The target is a fibronectin type-III domain-containing protein from Amniota.

Target sequence: MKIFQREMRYWLILAFLAITYFCTIVRGQVAPPTRLRYNVISHDSIQISWKAPRGKFGGYKLLVAPASGGKTNQLNLQNSATKAIIQGLLPEQNYTVQLIAYNKDKESKPAQGQFRSVY

Starting nanobody, numbered sequentially: QVQLVESGGGLVQAGGSLKVSCAASGRTSGIGAMAWFRQAPGKEREFVSGINRDGTTNYADSVKGRFTISRDNTKNTVSLQMDSLKPEDTAVYYCAAGAGNFGSDWEPEDFKYWGQGTQVTVSS

A model of the two together, with the target as the first chain:
Amino acid sequence: MKIFQREMRYWLILAFLAITYFCTIVRGQVAPPTRLRYNVISHDSIQISWKAPRGKFGGYKLLVAPASGGKTNQLNLQNSATKAIIQGLLPEQNYTVQLIAYNKDKESKPAQGQFRSVY
Amino acid sequence: QVQLVESGGGLVQAGGSLKVSCAASGRTSGIGAMAWFRQAPGKEREFVSGINRDGTTNYADSVKGRFTISRDNTKNTVSLQMDSLKPEDTAVYYCAAGAGNFGSDWEPEDFKYWGQGTQVTVSS
């Protein structure tokens, strides 16, 4: 009884490891950027900075949209970037930010945040 | 250079409410983000809620909908209204302040100034 339970647990552990290894290979996920930070530069501009994801990736998509509705602006950034300046902000508006790392056709989950432009 | 003083902790029954407050003094012009962290015995300090100078807020998933952070930039105070309290909310609550504004990943190591903490105890 004890020997049988130990061997069954051994096989279950091996099966779990095999499944997790296979799933890791198949997914090939791009890690998201982290630690979004905002520094106000002026009434119409803001610096956004972040920590780069671990591992290799091709670059970033930075999406900035006003909460009042309207055009979502997209910037494409090189994989070496850890900050970007957003200009042309309307004053005293709430903005949403999504920063996505990509590699070819694969995208990370977005790092998300919000800020409010100054007067 | 900046001093943070918490107040308002105490003992409350499960389902009850409590408000903790934090006053900043000293050279406060450089303060951007302010936040509440908590630490239960034997656990790591964890983020509860934060608020930037621009009024934007963030909440840990475990407290969303129950806790409300607010800030008075004139008085340099931050408050945390805690409703629907659970025994799991029992902890020392710490006020923290840092430079700049935070969008994500409110980590303790990014905050330069800390209060002494105030105990919140939720009895079942």

Every structure and binding effect we discuss is predicted by computation, and none is measured.

## Design 1

The binder with p.Ala99Lys/p.Ser104Asp should bind far less avidly than the starting nanobody, our first incumbent. In the binder's CDR3 loop, Ala99 has no steady contact, while Ser104 hydrogen-bonds to target Arg35, Leu36 and Arg37. The variant cannot be placed reliably, and we cannot separate the two effects.

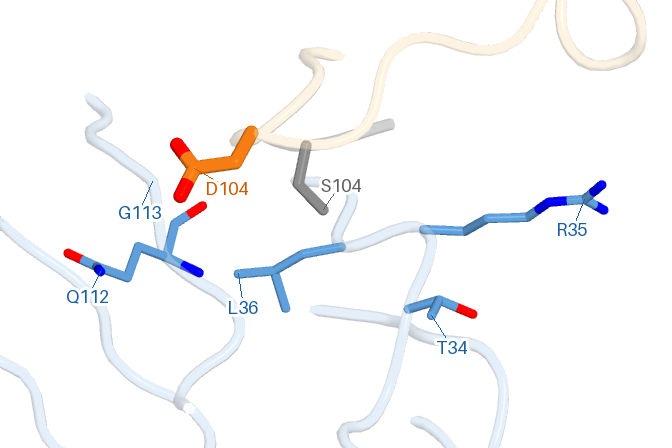
Here is p.Ser104Asp near target Arg35 and Leu36, with the old side chain gray, the new one orange and target residues blue. Each close-up shows one of several predicted models, with close polar atoms joined by dashes; the description keeps to bonds found in a majority of the models.

## Design 2

On its own, p.Ser104Asp greatly weakens predicted binding. Serine's hydrogen bonds disappear, and aspartate finds no lasting partner. In this loop, that substitution does severe damage even without Lys99.

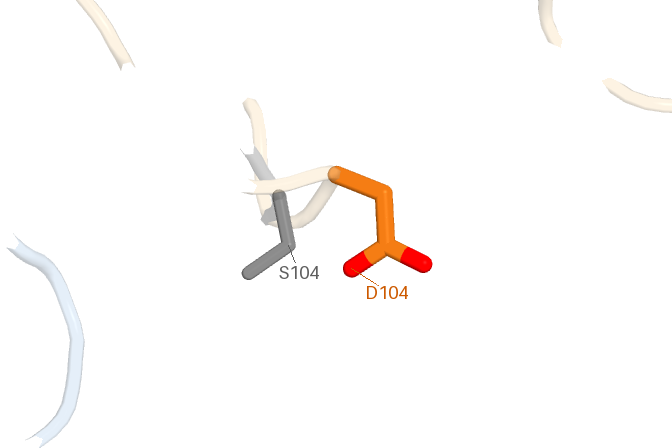
For p.Ser104Asp, the old binder is laid onto the new pose, with no target residue close enough to draw.

## Design 3

For p.Asn101Lys/p.Phe102Tyr, the prediction is a large affinity loss. Binder Asn101 pairs backbones with target Tyr38, and binder Phe102 rests against target Arg37. With both replaced, no dependable binding arrangement emerges, and either could be responsible.

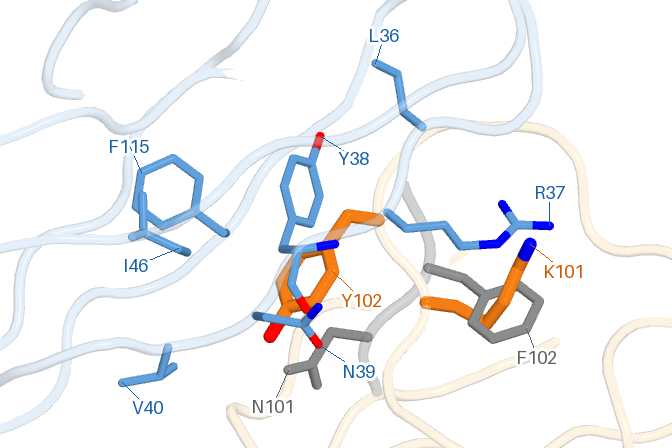
We see p.Asn101Lys/p.Phe102Tyr superimposed on the earlier pose, near target Arg37, Tyr38 and Asn39.

## Design 4

With p.Asp110Tyr, the binder should hold far less tightly than the incumbent. Asp110, in CDR3, forms salt bridges with target Arg35 and Arg37. Neutral tyrosine cannot replace that charge pairing, which probably explains why the modelled complex becomes uncertain.

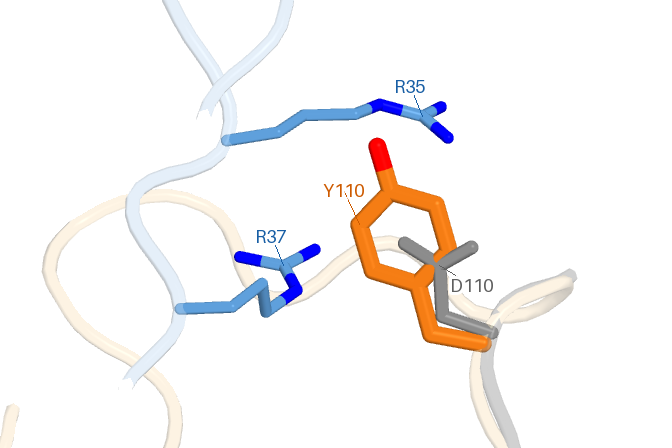
The p.Asp110Tyr variant is laid onto the earlier pose, beside target Arg35 and Arg37.

## Design 5

The pair p.Thr57Ile/p.Ser104Ala sharply weakens computed binding. Binder Thr57, in CDR2, has no stable target contact, whereas Ala104 lacks the hydroxyl that serine offers the target backbone. Its loss is a plausible cause, but we have two substitutions and no trustworthy pose.

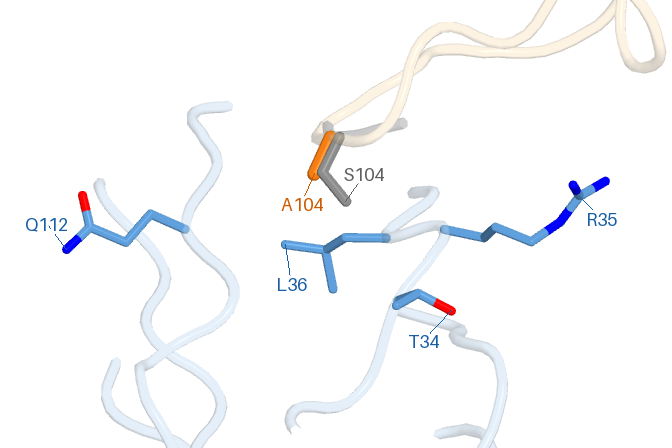
This view shows p.Ser104Ala with target Thr34, Arg35, Leu36 and Gln112.

## Design 6

Variant p.Asn101Asp/p.Ser104Gly gives a predicted loss of affinity. Asp101 keeps the backbone pairing with target Tyr38 but loses asparagine's additional hydrogen bond. Gly104 retains the bond to target Arg37 while releasing Arg35 and Leu36. Binder Thr56 also leaves target Gln114 and Phe115, so the cost may be shared.

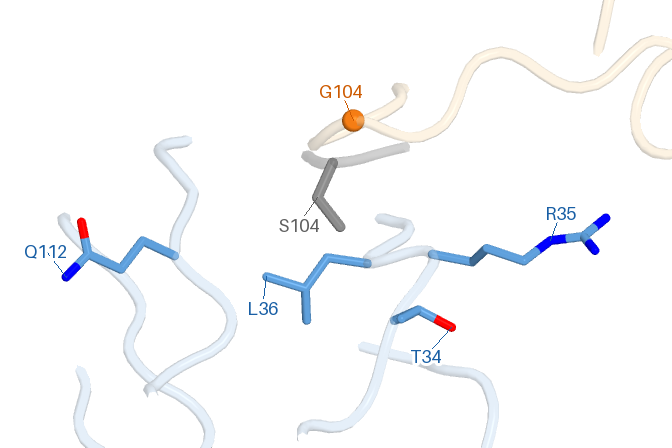
Target Thr34, Arg35, Leu36 and Gln112 appear around p.Ser104Gly.

## Design 7

The binder carrying p.Phe102Asn should bind much less avidly than the incumbent. Phenylalanine offers a broad aromatic face to target Arg37. Small, polar asparagine probably cannot supply that packing, and the variant finds no convincing position.

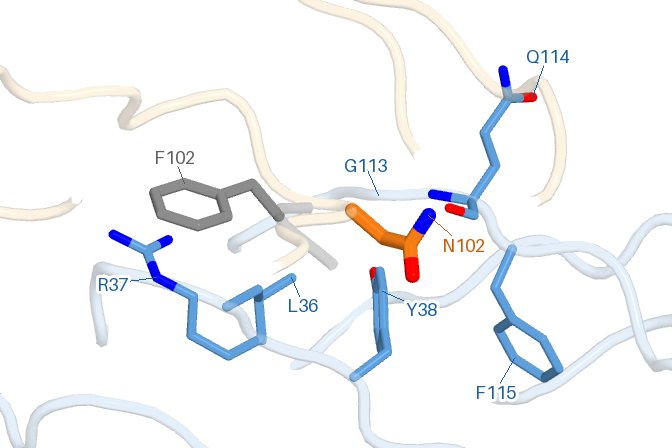
Here p.Phe102Asn is overlaid on the earlier pose, near target Leu36, Arg37 and Tyr38.

## Design 8

Introducing p.Asn101Tyr/p.Glu107Asp greatly weakens modelled binding. Binder Asn101 hydrogen-bonds to target Tyr38, while binder Glu107 only grazes target Arg35. That makes position 101 the likelier cause, though the variant's placement is too uncertain to tell.

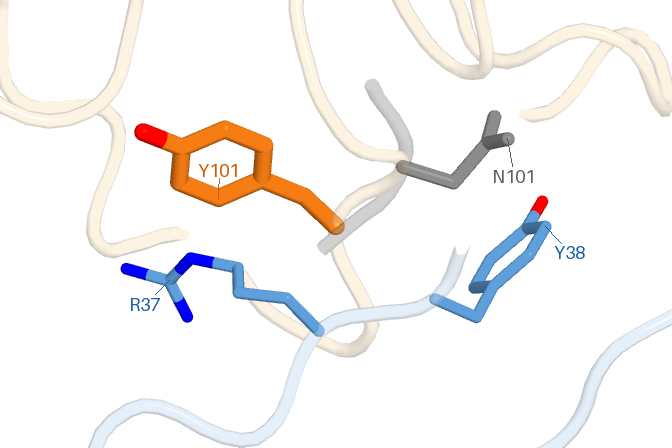
We see p.Asn101Tyr beside target Arg37 and Tyr38.

## Design 9

For p.Ser104Arg, we get a large predicted affinity loss. Serine sits close against the backbone of target Arg35 and Leu36. A long, positive side chain may fit poorly near the target's arginines, although there is no reliable complex to inspect.

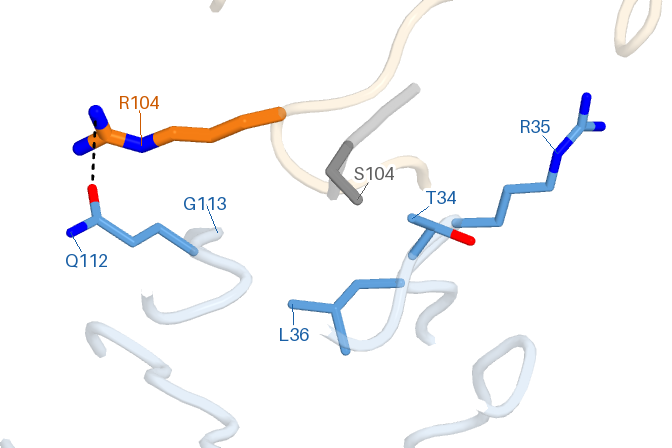
This close-up shows p.Ser104Arg with target Arg35, Leu36 and Gln112.

## Design 10

The binder with p.Gly103Phe/p.Glu107Gly should bind far more avidly than the incumbent, and both substitutions carry forward. Gly103 offers only a backbone hydrogen bond to target Leu36. Phe103 keeps it and packs against target Leu36, Arg37, Tyr38, Ile48, Val97, Gly113, Gln114 and Phe115.

Meanwhile, binder position 107 loses its faint contact with target Arg35, and binder Thr56 leaves target Gln114. Filling a largely hydrophobic pocket probably drives the gain, though neither substitution is tested alone.

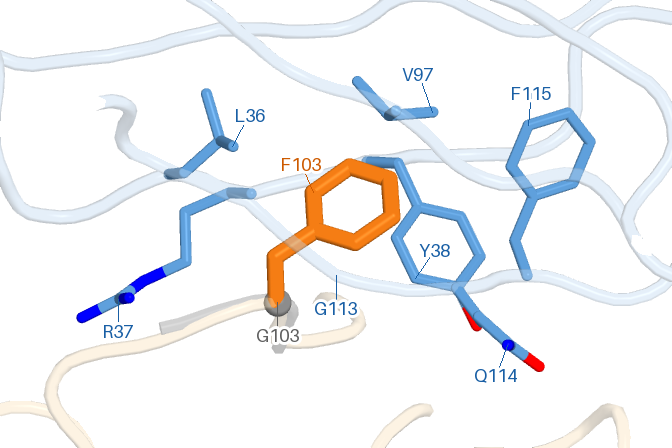
Here p.Gly103Phe sits among target Leu36, Tyr38, Val97 and Phe115.

## Design 11

The substitution p.Phe103Tyr severely weakens predicted binding relative to our new incumbent. Tyrosine keeps the backbone bond but packs only against target Leu36 and Gly113. Binder Asp54 and Thr56 also lose target Arg116 and Phe115, respectively. Perhaps the added hydroxyl is hard to bury and displaces the ring.

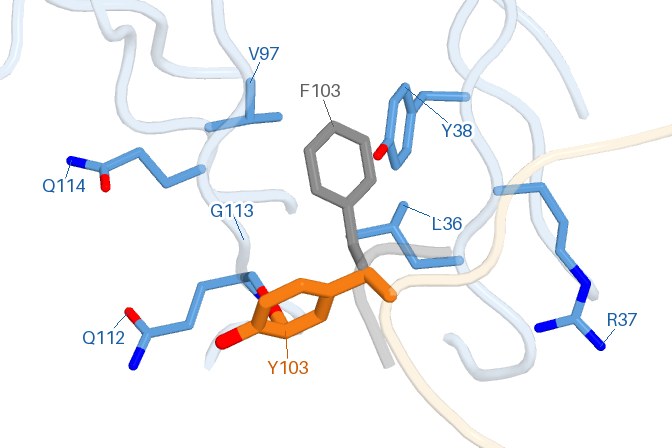
We see p.Phe103Tyr with target Leu36, Val97 and Gly113.

## Design 12

Variant p.Gly100Tyr/p.Asp105Trp brings a large computed affinity loss. Gly100 merely brushes target Tyr38 and Asn39, whereas Tyr100 leans on target Arg37. Trp105 still touches target Arg35, but the hydrogen bonds Asp105 makes to Arg35 and Arg37 vanish.

Elsewhere, binder Glu109 gains contact with target Arg35, while binder Asn52 and Asp54 lose target Tyr38. The added packing apparently cannot repay these losses.

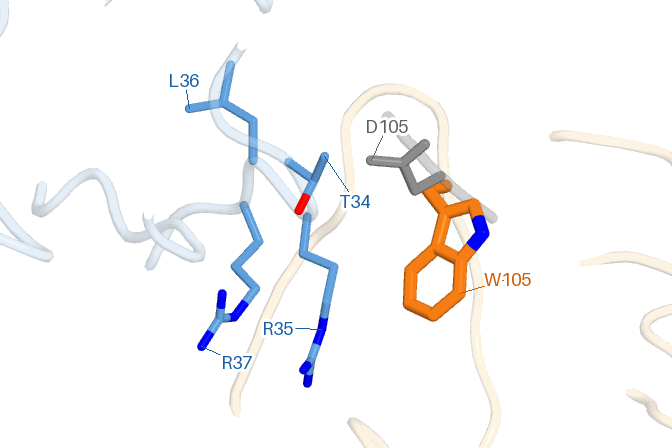
This view places p.Asp105Trp beside target Thr34, Arg35, Leu36 and Arg37.

## Design 13

With p.Phe103Trp, the binder should bind about as avidly as the incumbent, so Phe103 stays. Tryptophan keeps the backbone bond and much of the packing, reaches target Ile46, and hydrogen-bonds to the backbone of target Gln114. It gives up target Arg37 and Phe115, and the CDR2 contacts with target Arg116 and Phe115 also go. Gains and losses seem to cancel.

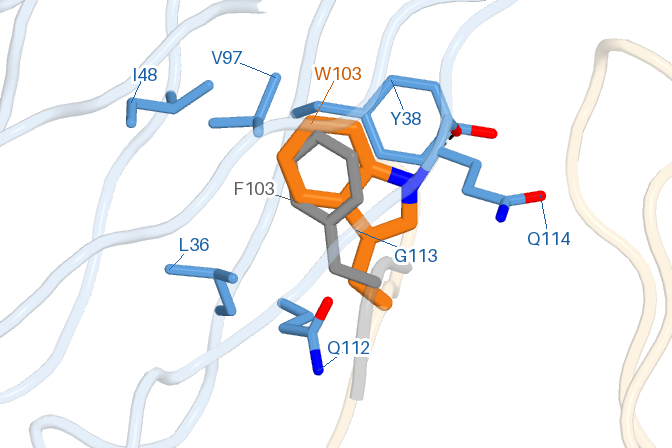
Target Leu36, Tyr38, Ile48, Val97 and Gln114 surround p.Phe103Trp.

## Design 14

Making p.Phe102Val weakens predicted binding. Valine still meets target Arg37, and binder Glu109 gains contact with target Arg35, so the contacts alone do not explain the result. A short, branched side chain may cover arginine less effectively than a ring.

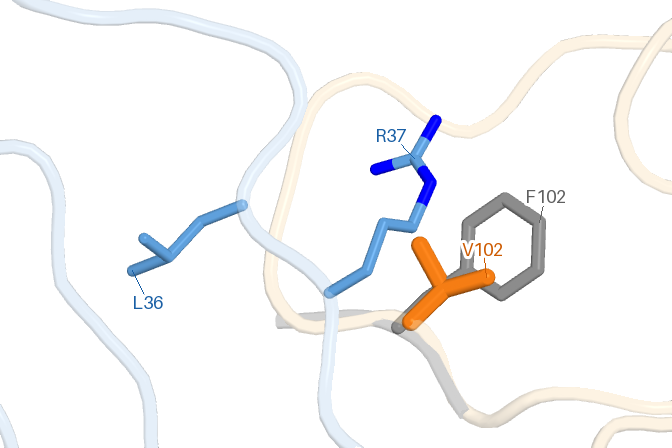
Here is p.Phe102Val next to target Leu36 and Arg37.

## Design 15

For p.Ser104Asp on the current incumbent, the prediction is an affinity gain, and the substitution is kept. Asp104 loses serine's backbone pairing with target Leu36 but retains the other hydrogen bonds to Leu36 and Arg37. It adds packing against Leu36 and a salt bridge to Arg37.

Recall how costly this substitution is in design 2. The backgrounds differ only by p.Gly103Phe/p.Glu107Gly, so perhaps Phe103 now anchors the loop where aspartate can use its charge.

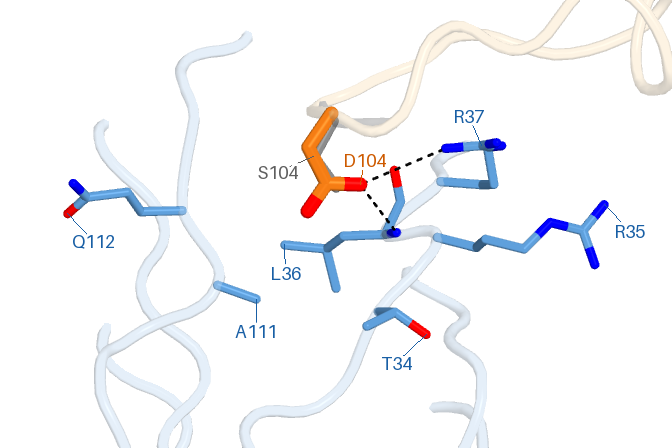
We see p.Ser104Asp with target Arg35, Leu36 and Arg37.

## Design 16

The binder with p.Asn101Lys should bind far less avidly than the incumbent. Asn101 packs and hydrogen-bonds with target Tyr38, and lysine alone leaves the complex without a reliable arrangement. Its length or charge may disturb that close backbone pairing.

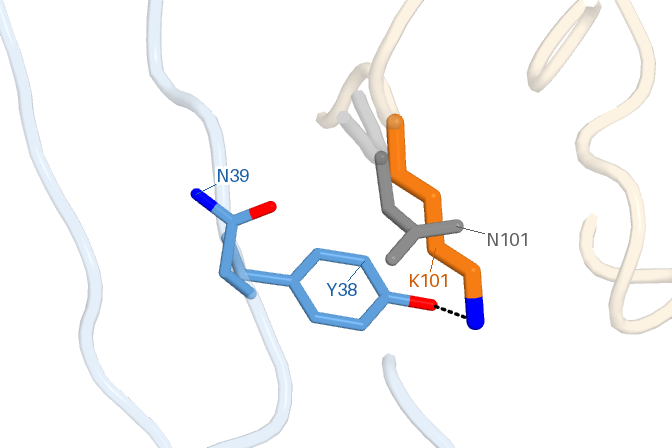
This close-up shows p.Asn101Lys near target Tyr38 and Asn39.

## What the target asks of a binder

Our best design overall is design 15, carrying p.Gly103Phe/p.Ser104Asp/p.Glu107Gly. Its interface is confidently modelled, and its predicted binding is far better than the starting nanobody's.

Final sequence: QVQLVESGGGLVQAGGSLKVSCAASGRTSGIGAMAWFRQAPGKEREFVSGINRDGTTNYADSVKGRFTISRDNTKNTVSLQMDSLKPEDTAVYYCAAGAGNFFDDWGPEDFKYWGQGTQVTVSS

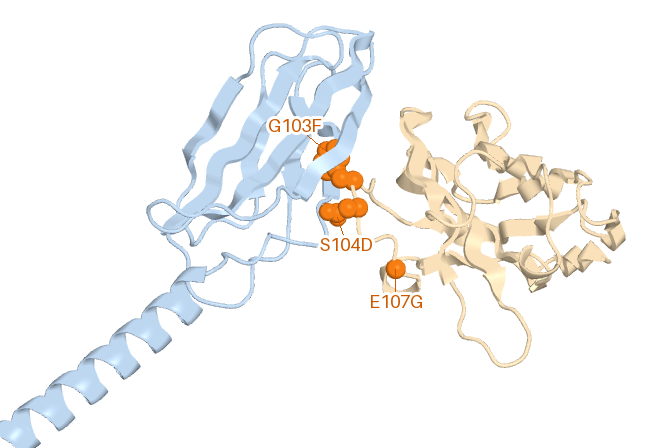
The whole final complex shows the target in pale blue and the binder in pale orange, with substituted side chains as orange spheres.

The predictions favor a CDR3 that runs along target Arg35 to Tyr38, pairing backbones through binder positions 101 and 103. Position 103 suits a large hydrophobic ring, phenylalanine or tryptophan, reaching toward target Leu36, Ile48 and Val97. Beside it, they favor asparagine at 101 and phenylalanine at 102, while CDR2 adds support at target Tyr38, Phe115 and Arg116.

Facing target Arg35 and Arg37, the predictions favor acidic binder residues: Asp110, probably Asp105, and Asp104 once Phe103 and Gly107 are present. They argue against lysine at 101, asparagine or valine at 102, tyrosine at 103 or 110 and, at least in the starting loop, arginine at 104.